# Antibody Recognition of a Desulfobotulus Response Regulator

A helix-borne phenylalanine marked the site, offering an aromatic surface near a loop of charged and polar residues. The target was the two-component system chemotaxis response regulator CheY/two-component system response regulator DesR from Desulfobotulus, possibly a single domain of it, and the binder was an antibody Fv. All structures and binding outcomes were computed rather than measured.

Target sequence: MRKIRSIVVDDEAHIRLFLRTVLQRAGLDVVGEAVNGDEGLLLVEKEMPDLVLMDINMPVKTGDEVIADMKRRSPMSKIIMLTSVADAGTITRCIEAGADDYIRKDTPYQEMAALIKEIIGDMEVEV

Starting design: VH: QVQLVQSGAEVKKPGSSVKVSCKASGYTFTEFNISWVRQAPGQGLEWIGGINIYRGTTNYNAKFQGRVTITVDKSTTTAYMELSSLRSEDTAVYFCARVDTGSGLFLMDVWGQGTTVTVSS VL: DIQMTQSPSSLSASVGDRVTITCKASQSVDVLLAWYQQKPGKAPKFLIYAASFRYSGVPDRFSGSGSGTDFTLTISSLQPEDFATYFCQQFYDDPWTFGQGTKLEIK

Residues are numbered sequentially along each chain, with H: and L: marking the binder's heavy and light chains and target residues left unprefixed. Each trial was built on, and compared with, the best design so far, called the template.

## CDR-L3 and the target loop

The first trial made the replacement L:D94→Y in CDR-L3, where the aspartate had no lasting contact with the target. In the prediction, it seemed to help binding. The tyrosine lay against P108, and since aromatic rings pair well with proline, this added surface probably explained the gain. The variant became the template.

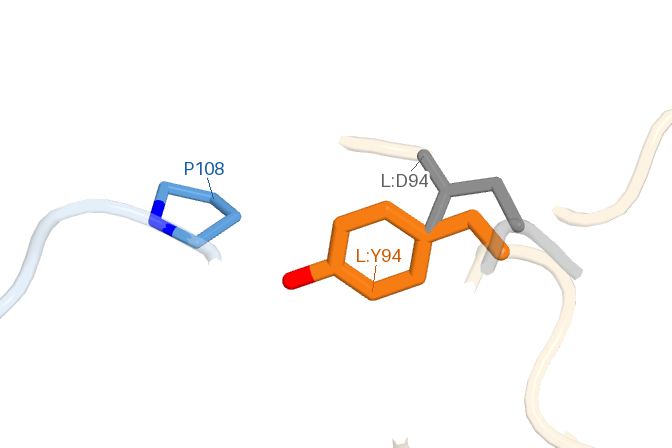
L:D94→Y beside P108, with the old side chain in gray, the new one in orange and the target in blue. In every panel, a dashed line is a polar contact in that particular model; only those that persist from model to model count as bonds in the text.

## CDR-H3 and CDR-L1

The second trial combined H:T101→H/L:D30→A. The CDR-H3 threonine had rested on D106, while the CDR-L1 aspartate touched T21 and hydrogen-bonded to Y109. With both introduced, predicted affinity fell sharply, and the template was kept. No reliable structure emerged. Crowding by histidine or loss of the aspartate's hydrogen bond could have been responsible, but the two effects were not separable.

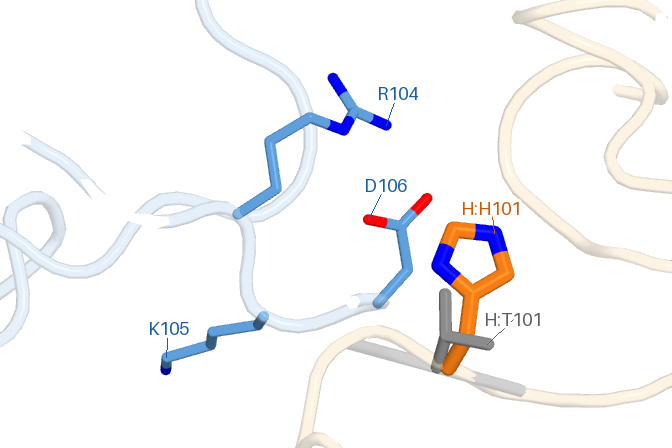
H:T101→H near target residues R104, K105 and D106.

The third trial, H:L105→H, altered a CDR-H3 leucine that sat against H14 and the helical phenylalanine, F18. In its presence, modelled binding appeared greatly diminished, so leucine stayed. The histidine could not be placed with confidence, but its small, polar ring may have been a poor substitute for nonpolar bulk against F18.

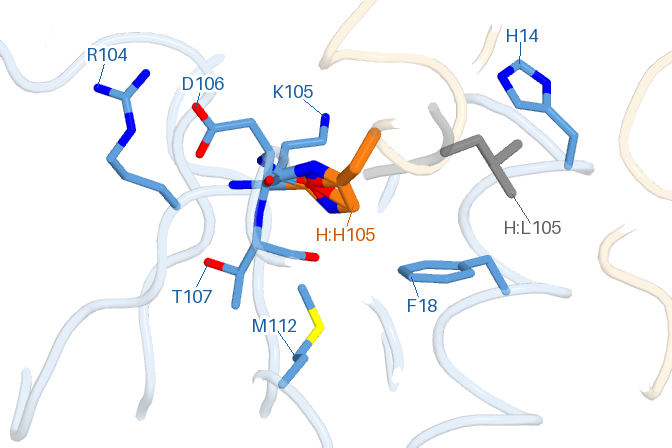
H:L105→H among target residues including H14, F18, K105 and D106.

## Polar contacts of CDR-L3 and CDR-H2

The fourth trial introduced L:Y92→K. This CDR-L3 tyrosine had nestled against R25, Y109 and Q110, with a hydrogen bond to R25 and a backbone hydrogen bond to Q110. The variant was predicted to bind far worse and was set aside. Its geometry remained uncertain, although lysine plausibly both removed a broad packing surface and brought positive charge close to R25.

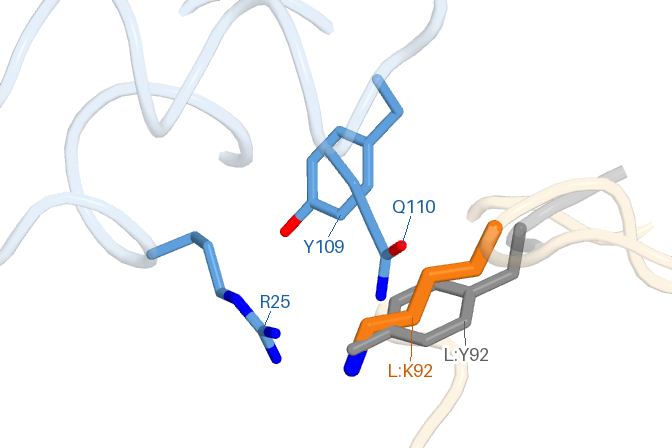
L:Y92→K with target residues R25, Y109 and Q110.

In the fifth trial, H:R55→K changed a CDR-H2 arginine that formed a salt bridge with D106 and a hydrogen bond to T107, near the similarly charged R104. The prediction was that binding would stay about the same, and the template retained arginine. Lysine preserved the salt bridge, lacked the T107 bond and leaned against R104 despite their shared charge. Either cation apparently served as a partner for D106.

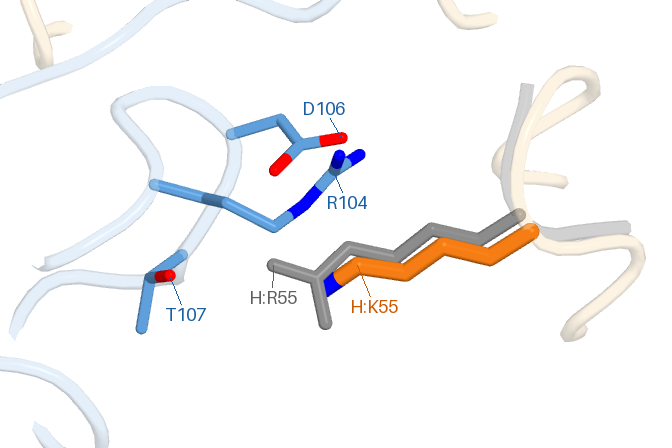
H:R55→K beside target residues R104, D106 and T107.

The sixth trial made L:D93→Q in CDR-L3, where the aspartate touched Q110. This seemed to hurt computed binding badly and was not carried forward. Glutamine gained a hydrogen bond to Q110, while elsewhere H:R55 lost its bond to T107. These modest changes did not explain so large a decline.

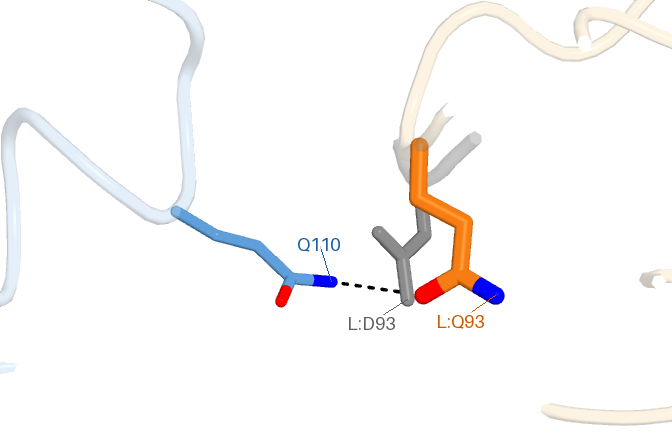
L:D93→Q next to target residue Q110.

## The CDR-H3 tip and light-chain packing

The seventh trial paired H:G102→R/L:Y92→F. The CDR-H3 glycine had made a backbone hydrogen bond to K105, and the tyrosine still contacted R25, Y109 and Q110. With the pair introduced, predicted affinity rose, and both entered the template. Arginine kept the backbone bond without adding a contact. Phenylalanine kept the packing and the backbone bond to Q110, giving up only the hydrogen bond to R25. The ring thus appeared to matter more than its hydroxyl, but the contacts did not account for the gain, and neither replacement could be credited alone.

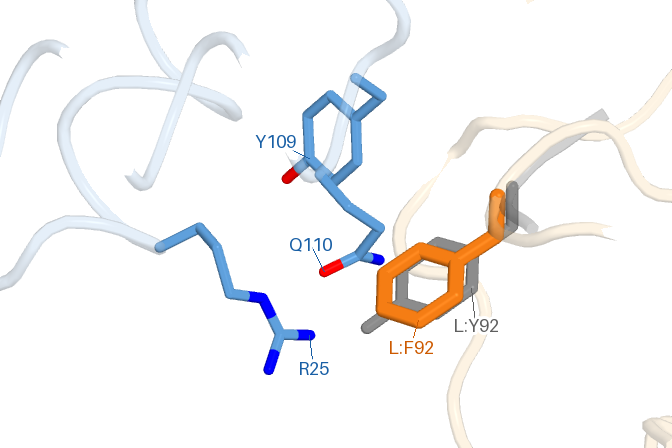
L:Y92→F with target residues R25, Y109 and Q110.

The eighth trial, H:L105→Y, replaced the leucine that in this template touched only F18. With tyrosine present, modelled binding appeared enhanced, and the variant became the template. The new side chain lay against both H14 and F18 and hydrogen-bonded to their backbone, although H:S103 no longer packed against I15. Tyrosine probably offered what histidine had not: a larger nonpolar face, with a polar tip able to reach the helix backbone.

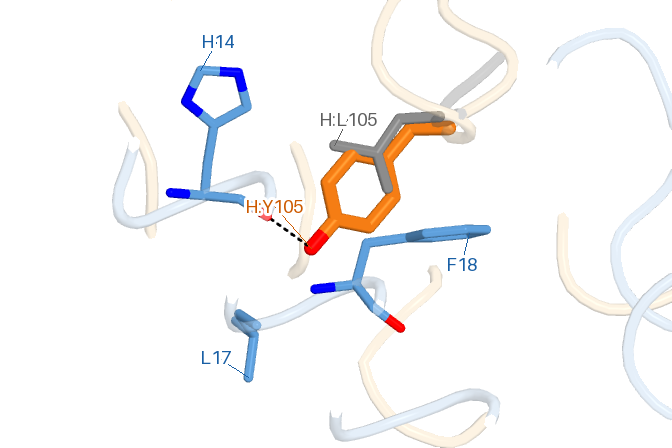
H:L105→Y beside target residues H14, L17 and F18.

In the ninth trial, H:Y105→N/L:L32→D changed that tyrosine on H14 and F18 together with a CDR-L1 leucine resting on Y109. The variant was expected to bind much worse and was dropped. No dependable arrangement of the complex was found. Both replacements put short polar groups where hydrophobic surface had met target rings, so either could have caused the loss.

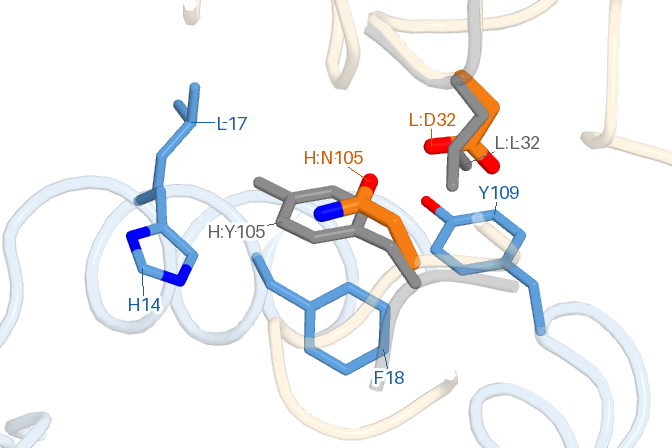
H:Y105→N/L:L32→D laid onto the template's pose, with target residues H14, L17, F18 and Y109.

The tenth trial, H:F106→Y, added a hydroxyl to the CDR-H3 ring that lay along D106, T107 and P108. Binding was predicted to weaken severely, and phenylalanine was retained. The new contacts could not be established. One possibility was that the ring fitted the loop too closely to admit a hydroxyl, particularly one without a hydrogen-bonding partner.

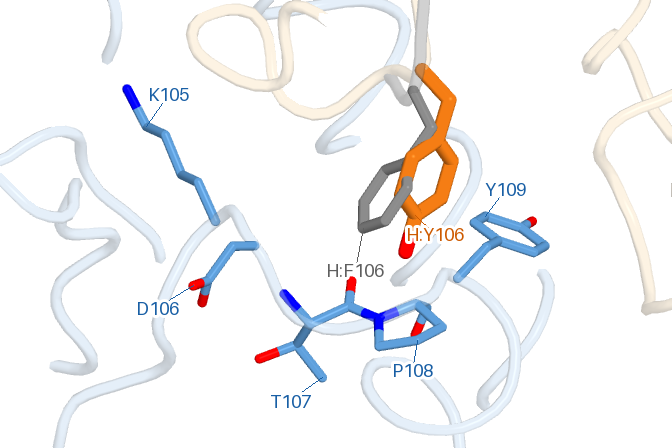
H:F106→Y laid onto the template's pose, with target residues K105 through Y109.

The eleventh trial made H:R102→L, at the arginine that held a backbone hydrogen bond to K105. In the calculation it seemed neutral for binding, and the template was unchanged. Leucine made the same bond, suggesting that this position worked through its main chain and did not need a positive charge.

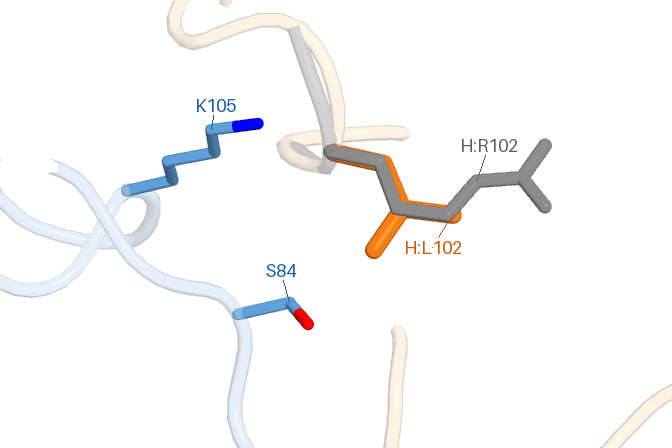
H:R102→L near target residues S84 and K105.

## The helix around H14 and F18

The twelfth trial joined H:G104→I/L:F53→L. The CDR-H3 glycine had only grazed F18 and K105, whereas the CDR-L2 phenylalanine covered A13, H14 and L17. With these introduced, computed affinity fell steeply, and neither was kept. The modelled complex was too uncertain to interpret. Branched isoleucine may have strained or crowded the loop, leucine may have covered less of the helix, or both.

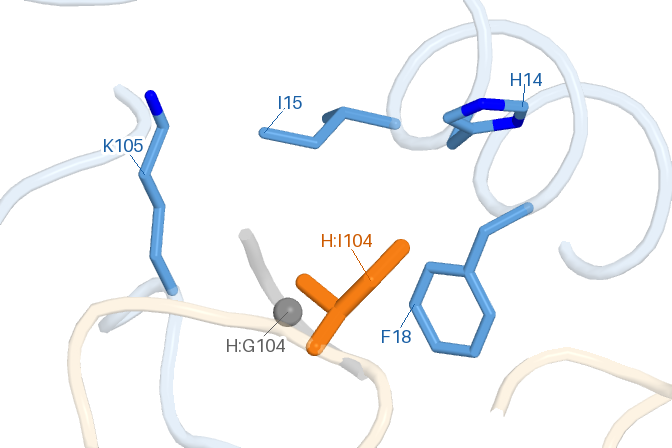
H:G104→I among target residues H14, I15, F18 and K105.

The thirteenth trial, H:Y105→S, replaced the tyrosine that touched H14 and F18 and bonded to their backbone. With serine present, predicted binding appeared much diminished, and tyrosine stayed. Although no trustworthy structure resulted, the comparison suggested that a hydroxyl was insufficient without the ring's reach and surface.

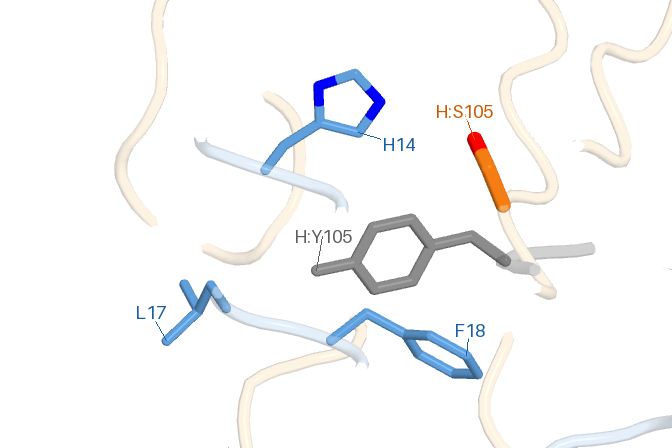
H:Y105→S beside target residues H14, L17 and F18.

The fourteenth trial introduced H:S103→G/L:V31→W. The CDR-H3 serine had lightly brushed H14, I15, F18 and K105, and the CDR-L1 valine sat against L17 and T21. The variant was modelled as binding far worse, leaving the template in place. Its position on the target was unresolved. Tryptophan may have been too bulky for the helix face, or glycine may have loosened CDR-H3.

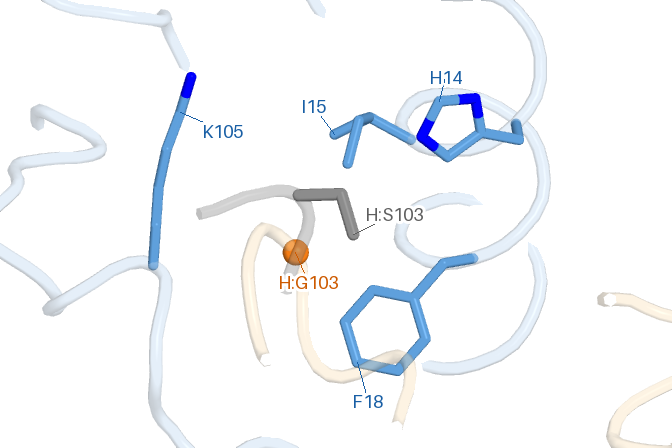
H:S103→G among target residues H14, I15, F18 and K105.

## The interface as a whole

The best design of the series carried H:G102→R/H:L105→Y/L:Y92→F/L:D94→Y. It was predicted to bind far better than the starting design, and its interface was modelled with confidence.

Final design: VH: QVQLVQSGAEVKKPGSSVKVSCKASGYTFTEFNISWVRQAPGQGLEWIGGINIYRGTTNYNAKFQGRVTITVDKSTTTAYMELSSLRSEDTAVYFCARVDTRSGYFLMDVWGQGTTVTVSS VL: DIQMTQSPSSLSASVGDRVTITCKASQSVDVLLAWYQQKPGKAPKFLIYAASFRYSGVPDRFSGSGSGTDFTLTISSLQPEDFATYFCQQFFDYPWTFGQGTKLEIK

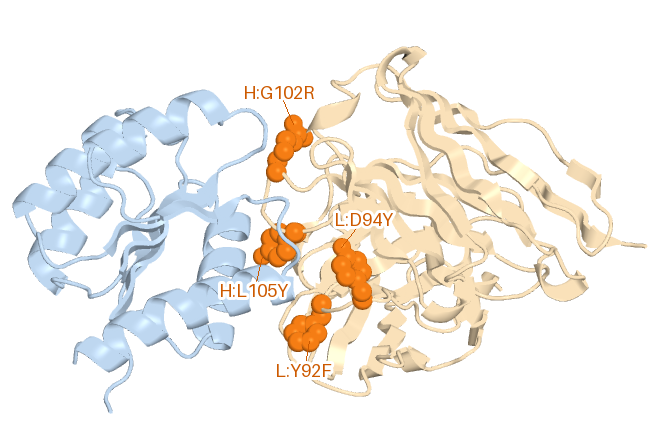
The whole final complex, with the target in pale blue, the binder in pale orange and side chains that differ from the start as orange spheres.

The predictions favored aromatic side chains spread across the site: tyrosine at H:105 against H14 and F18, phenylalanine at H:106 along D106 to P108, a ring at L:92 against R25, Y109 and Q110, and tyrosine at L:94 on P108. They accepted either arginine or lysine at H:55 opposite D106, and either arginine or leucine at H:102, where the backbone made the contact. At L:93 they strongly preferred aspartate to glutamine.

The predictions disfavored smaller polar residues at H:105, a hydroxyl on the H:106 ring and lysine at L:92. They also supported leaving H:T101, H:S103, H:G104, L:D30, L:V31, L:L32 and L:F53 intact, though more tentatively, because each was replaced only as part of a pair.